The target is a protein annotated as a glutathione peroxidase from an unclassified Phenylobacterium; the sequence used may be a single domain of it.

Target sequence: MSEETPPALPDRLSVDPNSPYYDADVLQRNVGVRFKGQDKTNVEEYCVSEGWVRLAVGNSKDRHGNALTMKLQGPVEPYYREG

The binder is a 114-residue nanobody, starting from: DVQLQESGGGLVQAGGSLRLSCAASGSILDWYLLGWWRQAPGKEREFVARIESNGRIKLADSVKGRFTISIDSAENTLALQMNRLKPEDTAVYYCFAARLYGYWGQGTQVTVSS

This is the structural model for those sequences.
Amino acid sequence: MSEETPPALPDRLSVDPNSPYYDADVLQRNVGVRFKGQDKTNVEEYCVSEGWVRLAVGNSKDRHGNALTMKLQGPVEPYYREG
Amino acid sequence: DVQLQESGGGLVQAGGSLRLSCAASGSILDWYLLGWWRQAPGKEREFVARIESNGRIKLADSVKGRFTISIDSAENTLALQMNRLKPEDTAVYYCFAARLYGYWGQGTQVTVSS
Repeated sequence: MSEETPPALPDRLSVDPNSPYYDADVLQRNVGVRFKGQDKTNVEEYCVSEGWVRLAVGNSKDRHGNALTMKLQGPVEPYYREG
Repeated sequence: DVQLQESGGGLVQAGGSLRLSCAASGSILDWYLLGWWRQAPGKEREFVARIESNGRIKLADSVKGRFTISIDSAENTLALQMNRLKPEDTAVYYCFAARLYGYWGQGTQVTVSS
């Protein structure tokens, strides 16, 4: 029987499969992130206890071809989105 | 704008096969997680299959050995091959694509008659 409730959202979550904070079971359930009270759709990593998000910067790439990101400090509230 | 478009649903007899496809805006390879979920009448949406950016695949236990998830780079689509279909597989099937924030397609109906 499938679980009716999702697992608790982790304090820190990353989309990078090489990160220790990667969790595909969580990511498959559609995670939203409010940062400073605003929904952000370009979050690639968050940490609630340290109070930051890492955001993708449009389609920009760094000099190694990886997506450019920037880290912003502030209150973070992750949640499961109703699909 | 993110757009996901499923196709390939329909009516099939038990034991039959269907192949679902999902076209995503932009390159299908730019997503960190791609997958399929389904929802039968009166039930919650349930996980079916996923493929991760590192190539790792997970299938729900109820579909292991019968369903295969894949990326078709040439067609720029996510696919779900569904074999040995059962009436219990009847549902609307949704494509899912995520960076962290995810998006659902509109769904395609699969109906398996006994």

The site on the target includes a helical stretch bearing Ala24, Asp25, Leu27 and Gln28, strand residues such as Leu13, Val31, Val43, Glu44 and Tyr46, and loops carrying Val15, Pro17, Tyr22, Asn30, Thr41, Lys61 to Ala67 and Arg81. Numbering runs sequentially along each chain and follows no antibody scheme. All structures and outcomes here are predicted by computation, and none has been measured. Each round makes substitutions in the incumbent, the best binder so far.

## Round 1

The Glu52Trp variant, altered in CDR2, should bind much less tightly than the starting design. Glu52 hydrogen bonds to the target's Tyr22 and lies against Ala24. With tryptophan, the binder cannot be placed reliably, perhaps because a bulky ring does not fit this polar contact. The starting design stays.

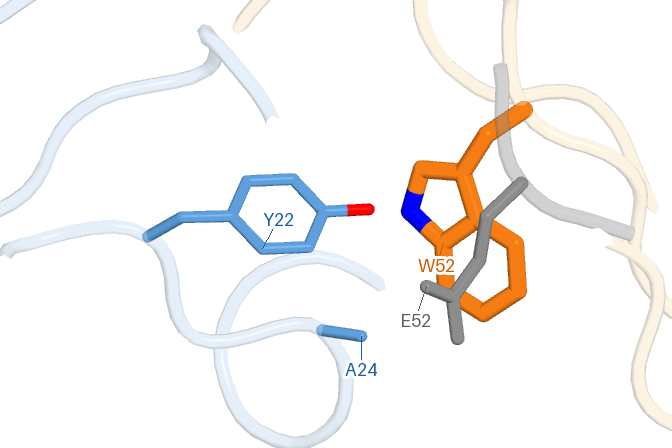
Glu52Trp beside the target's Tyr22 and Ala24, with the old side chain gray, the new one orange and target residues blue. Here and below, any dashes link polar atoms that lie close in one sampled model; the text goes by what most predictions agree on, which may be fewer bonds.

## Round 2

With Tyr32Arg in CDR1 and Phe96Tyr and Tyr103Glu in CDR3, the predicted hold on the target is weaker. Arg32 replaces a hydrogen bond to the target's Glu44 with a salt bridge. Tyr96 keeps the target's Gln28 but loses Asn30, and position 103 remains peripheral. No single substitution can be blamed, and none is kept.

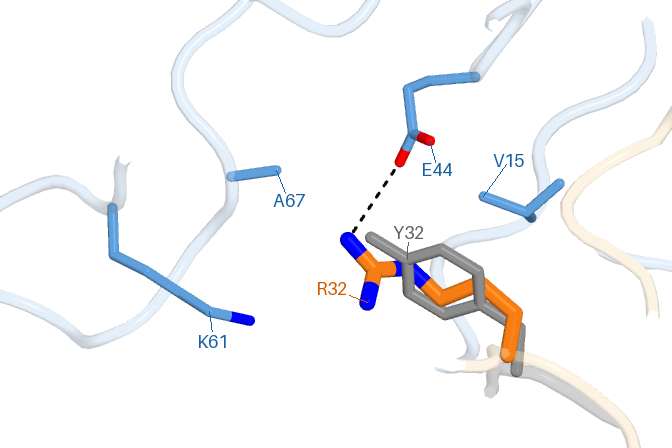
Tyr32Arg with the target's Val15, Glu44, Lys61 and Ala67.

## Round 3

In the Leu100Trp variant, modelled recognition of the target is far poorer. Leu100, in CDR3, fills a hydrophobic pocket formed by the target's Leu13, Val15, Leu27, Val31, Val43 and Tyr46. Tryptophan reaches further, to Val33 and Glu44, but the binder's Tyr101 loses its hydrogen bond to the target's Arg81. The ring probably crowds the pocket and shifts the loop, so leucine stays.

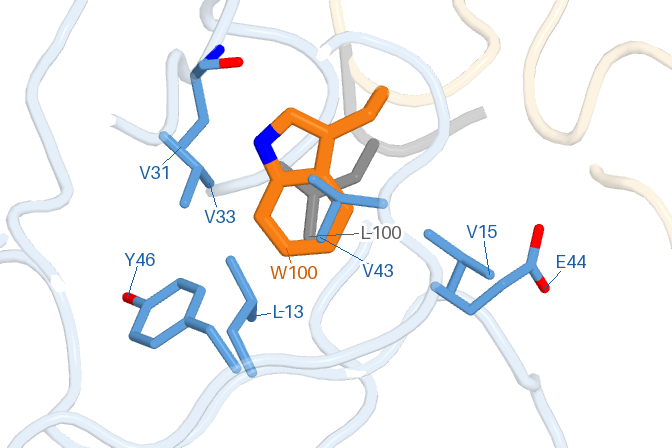
Leu100Trp among the target's Leu13, Val15, Val31, Val33, Val43, Glu44 and Tyr46.

## Round 4

Set against the incumbent, the variant with Leu33Phe in CDR1 and Phe96Met and Tyr103Phe in CDR3 is predicted to bind more weakly. Phe33 covers the same target helix residues as leucine, and Phe103 settles against the target's Thr41. Met96 only grazes the target's Gln28 and Asn30, where the ring sat firmly, which may explain the loss. All three are dropped.

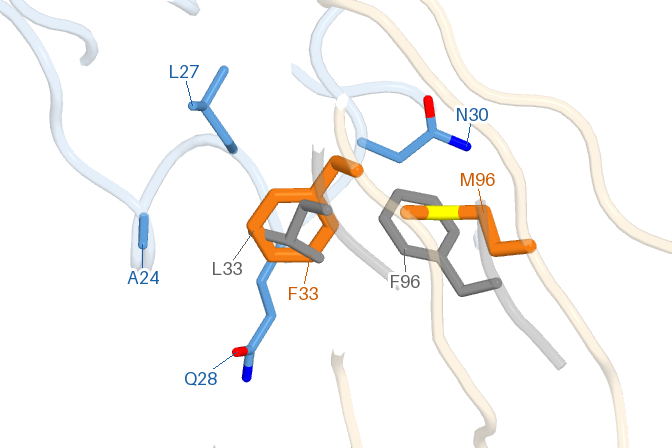
Leu33Phe and Phe96Met near the target's Ala24, Leu27, Gln28 and Asn30.

## Round 5

With Ser53Asn in CDR2 and Ala98Lys and Tyr103Thr in CDR3, the computed grip is much looser. The original residues only brush the target, at Pro17, Leu27 and Thr41 respectively, and the variant has no dependable binding position. A long, charged lysine beside the target's hydrophobic Leu27 is one possible cause. The incumbent stands.

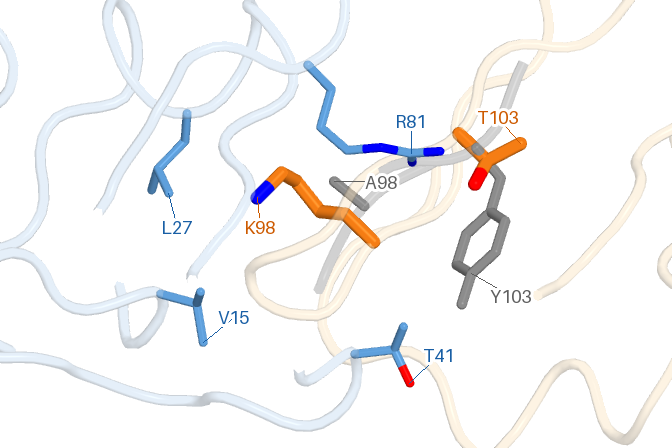
Ala98Lys and Tyr103Thr with the target's Val15, Leu27, Thr41 and Arg81.

## Round 6

The variant with Leu34Met in CDR1 and Gly102Ser in CDR3 should bind more tightly. Gly102 bonds to the target's Asn30 and Arg81 through its backbone; serine keeps the backbone bond to Arg81 and offers Asn30 its hydroxyl. Position 34 makes no lasting contact, yet CDR1 rearranges: the binder's Trp31 meets the target's Lys61 and Ala67 while Tyr32 lets go. Either substitution could contribute, and both enter the new incumbent.

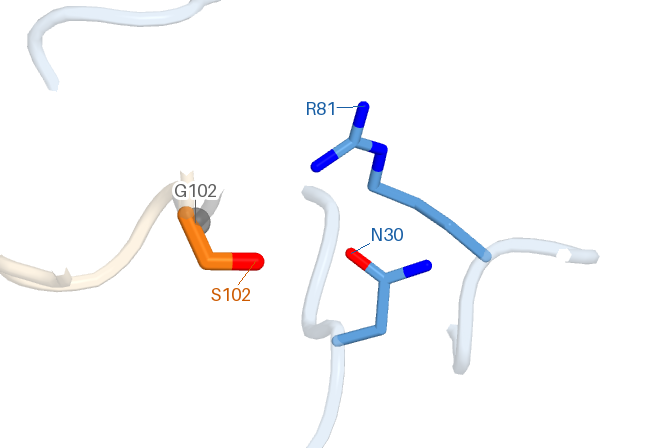
Gly102Ser beside the target's Asn30 and Arg81.

## Round 7

With Trp31Tyr in CDR1 and Tyr101His in CDR3, the predicted hold is about unchanged. Tyr31 meets the target's Lys61 and Ala67 only lightly. His101 still lies against the target's Thr41 and Arg81 but lacks the hydrogen bond to Arg81, suggesting that a flat ring matters more than that bond. The incumbent is retained.

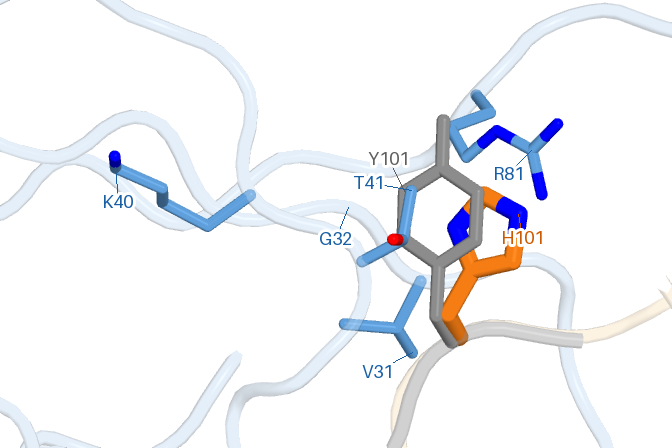
Tyr101His with the target's Val31, Gly32, Lys40, Thr41 and Arg81.

## Round 8

With Leu33Glu in CDR1 and Tyr101Trp and Tyr103Arg in CDR3, modelled recognition is far poorer. No credible complex emerges. The variant puts a charge where leucine touched the target's Ala24, enlarges the ring beside its Arg81 and adds a positive charge nearby. Any of these could be responsible, and all are discarded.

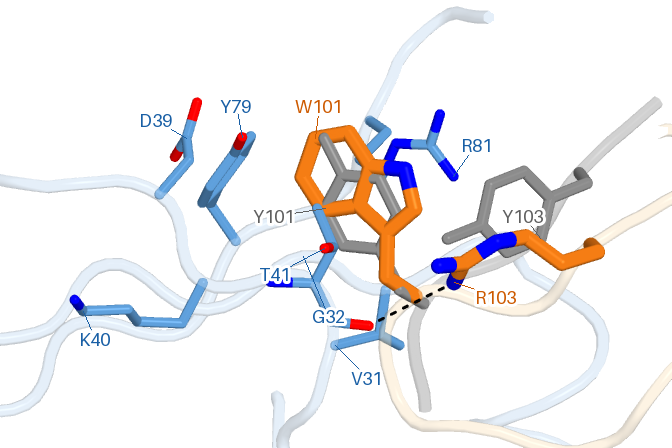
Tyr101Trp and Tyr103Arg near the target's Asp39, Lys40, Thr41, Tyr79 and Arg81.

## Round 9

Compared with the incumbent, the variant with Asp30Ala in CDR1 and Arg50Asp in CDR2 is expected to bind far more weakly. Asp30 has no stable contact, whereas Arg50 forms a salt bridge with the target's Asp25, hydrogen bonds to Gln28 and rests on Ala24. The variant's placement is uncertain, most plausibly because aspartate turns attraction to Asp25 into repulsion. Neither substitution is kept.

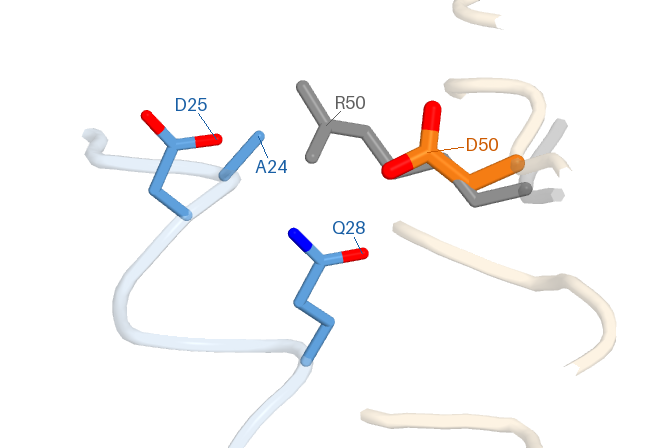
Arg50Asp facing the target's Ala24, Asp25 and Gln28.

## Round 10

With Tyr32Arg and Leu33Ile in CDR1 and Ile57Thr in CDR2, the computed grip is tighter. Where Tyr32 had disengaged, arginine lies along the target's Val15 and Pro17 and hydrogen bonds to Asn66 and the backbone of Val15 and Gly65. Ile33 adds the target's Leu27 to Ala24, while position 57 stays out of contact. The binder's Arg99 also reaches the target's Gly65 backbone as Trp31 withdraws.

All three are carried forward. Tyr32Arg also appeared in round 2, paired with the target's Glu44, so its value may depend on the surrounding residues.

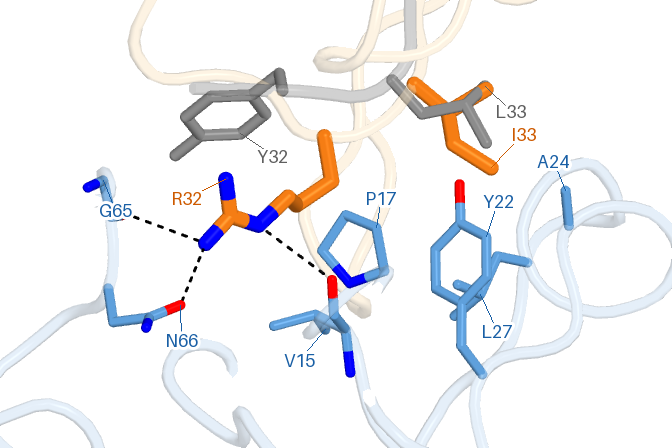
Tyr32Arg and Leu33Ile with the target's Val15, Pro17, Ala24, Leu27, Gly65 and Asn66.

## Round 11

The variant with Arg32Lys, Glu52Asp and Ser102Gly, one substitution in each CDR, should bind much less tightly. Lys32 touches the target's Val15 but makes none of arginine's hydrogen bonds. Asp52 still bonds to the target's Tyr22 but falls short of Ala24, and Gly102 returns to backbone bonding alone. With losses in every loop, the cause is ambiguous, and the incumbent stays.

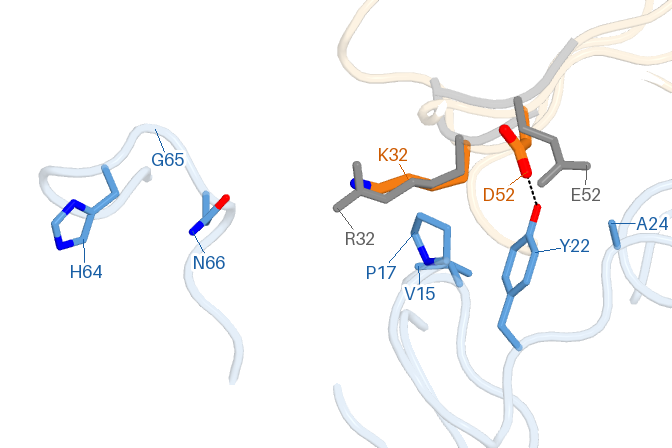
Arg32Lys and Glu52Asp near the target's Val15, Pro17, Tyr22, Ala24, Gly65 and Asn66.

## Round 12

With Asp30Trp and Arg32His in CDR1 and Leu100Val in CDR3, the predicted hold is much weaker. Trp30 gains contact with the target's Lys61, but His32 retains only Val15, and the shorter Val100 misses Leu13 and Tyr46 in the pocket. The lost reach at 32 and 100 probably outweighs the gain. None is adopted.

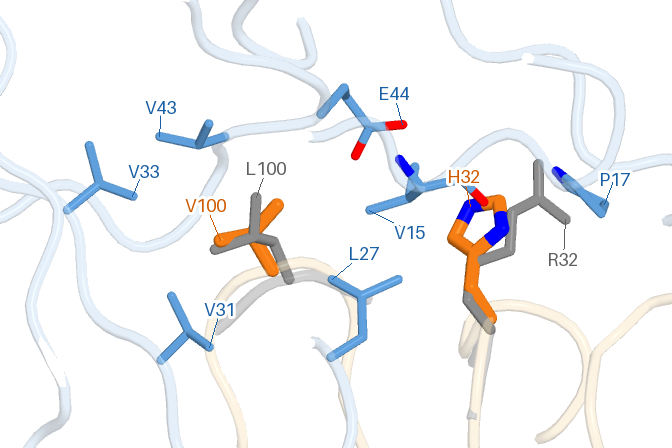
Leu100Val and Arg32His with the target's Val15, Pro17, Leu27, Val31, Val43 and Glu44.

## Round 13

In the Tyr101Leu variant, modelled recognition is far poorer. This CDR3 leucine still touches the target's Thr41 and Arg81 but loses the hydrogen bond, and the binder's Arg32 swings from the target's Gly65 and Asn66 to Glu44. Histidine lacked the same bond in round 7 with little apparent cost, so the missing aromatic ring is the likelier cause. Tyrosine stays.

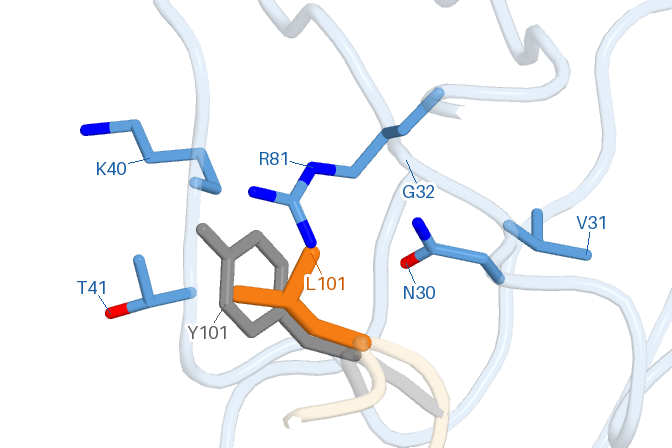
Tyr101Leu with the target's Asn30, Val31, Gly32, Lys40, Thr41 and Arg81.

## Round 14

Against the incumbent, the Leu100Asn variant is predicted to bind far more weakly. Asparagine hydrogen bonds to the backbone of the target's Val31 but abandons the rest of the pocket, and the binder's Arg32 again moves to the target's Glu44. Similar size evidently cannot replace hydrophobic character, and leucine is kept.

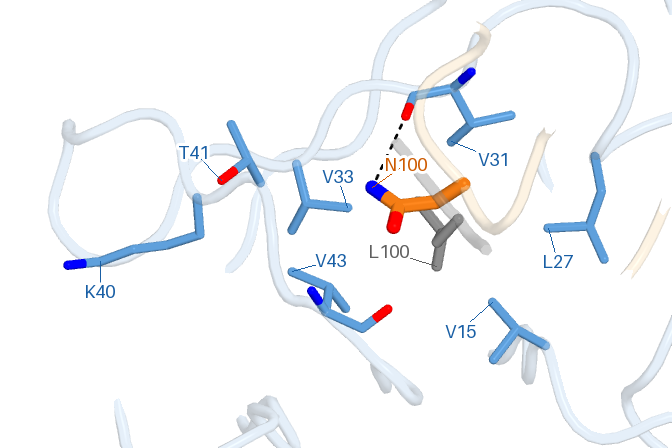
Leu100Asn among the target's Val15, Leu27, Val31, Val33 and Val43.

## Round 15

With Arg50Ser in CDR2 and Leu100Val and Tyr101Asn in CDR3, the computed grip is much looser. Ser50 gives up the salt bridge to the target's Asp25. Val100 loses the target's Val15 and Val31, and Asn101 leaves Arg81 for the backbone of Asn42 and Val43. The new bonds apparently cannot repay these losses, and the incumbent remains.

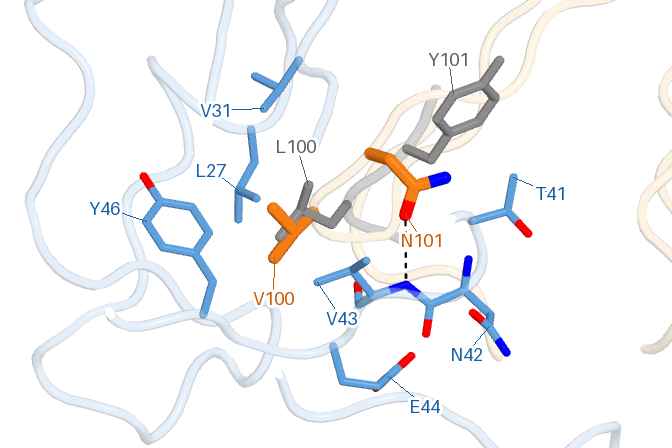
Leu100Val and Tyr101Asn near the target's Leu27, Val31, Thr41, Asn42, Val43 and Tyr46.

## Round 16

The variant with Arg32Lys in CDR1 and Ser102Gly in CDR3 should bind much less tightly. As in round 11, Lys32 keeps only the target's Val15 and Gly102 bonds only through its backbone; the binder's Trp104 also loses its bond to the target's Asn30. Glu52Asp is therefore unnecessary for a large drop, although the remaining pair is not separated. Arg32 and Ser102 stay.

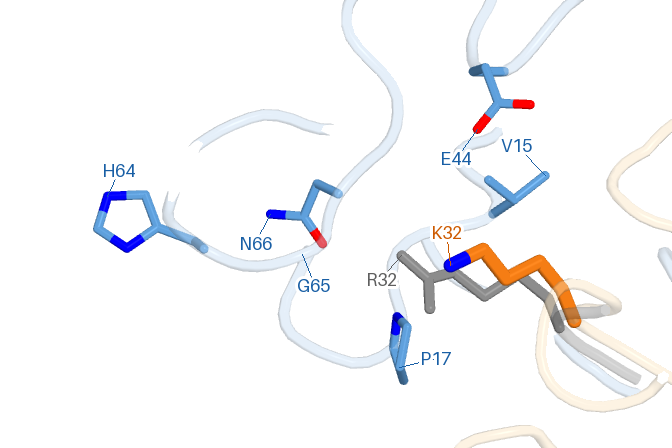
Arg32Lys with the target's Val15, Pro17, Glu44, His64, Gly65 and Asn66.

## Round 17

In the Trp31Met variant, the predicted hold on the target is stronger. Neither side chain at this CDR1 position makes a persistent contact, so the contacts do not explain the gain; an effect on loop shape is possible. Met31 is kept.

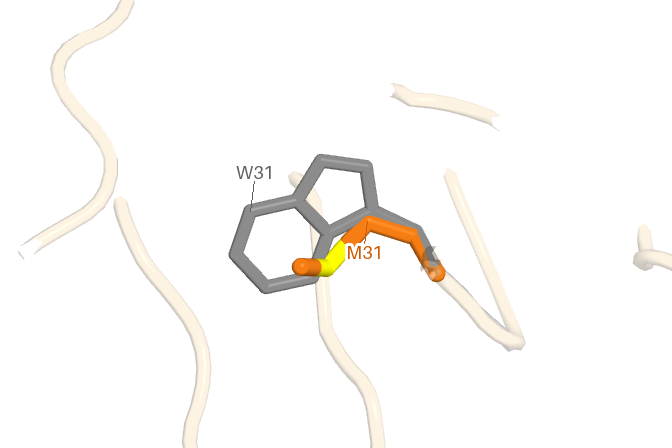
Trp31Met, with no target residue close enough to be drawn.

## The resulting design

The best design overall carries Trp31Met, Tyr32Arg, Leu33Ile, Leu34Met, Ile57Thr and Gly102Ser. It is predicted to bind far better than the start, and its interface is modelled with confidence.

Final sequence: DVQLQESGGGLVQAGGSLRLSCAASGSILDMRIMGWWRQAPGKEREFVARIESNGRTKLADSVKGRFTISIDSAENTLALQMNRLKPEDTAVYYCFAARLYSYWGQGTQVTVSS

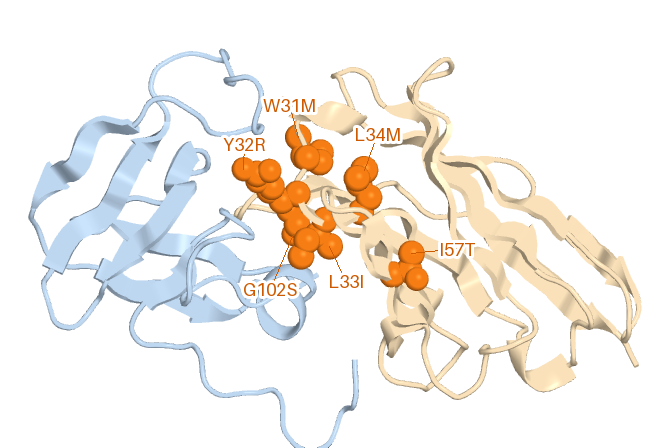
The final complex, with the target pale blue, the binder pale orange and side chains that differ from the start as orange spheres.

## What the target wants

The predictions favor a medium-sized hydrophobic side chain at binder position 100, filling the pocket between the target's Leu13, Val15, Leu27, Val31, Val43 and Tyr46. Leucine does best among those tried. They favor a modest aromatic ring at 101, against the target's Thr41 and Arg81, and are consistent with serine at 102, bonding to Asn30 and Arg81.

At binder position 32 they favor arginine, when it can reach the target's Val15 backbone, Gly65 and Asn66. Positive charge alone seems insufficient. Along the target's helix, the favored design places Arg50 and Lys58 against Asp25, Ile33 against Ala24 and Leu27, and Trp37, Phe47 and Phe96 around Gln28, while Glu52 bonds to the nearby Tyr22. Several of these were never varied alone, or at all.

The clearest substitutions to avoid are tryptophan at binder positions 52 or 100, asparagine at 100 and leucine at 101. Variants that remove the positive charge at 50, put valine at 100 or replace Arg32 also fare badly in the predictions, though always in combination with other substitutions. Extra contacts are no guarantee of predicted gain, while a position off the interface, such as 31, can still matter.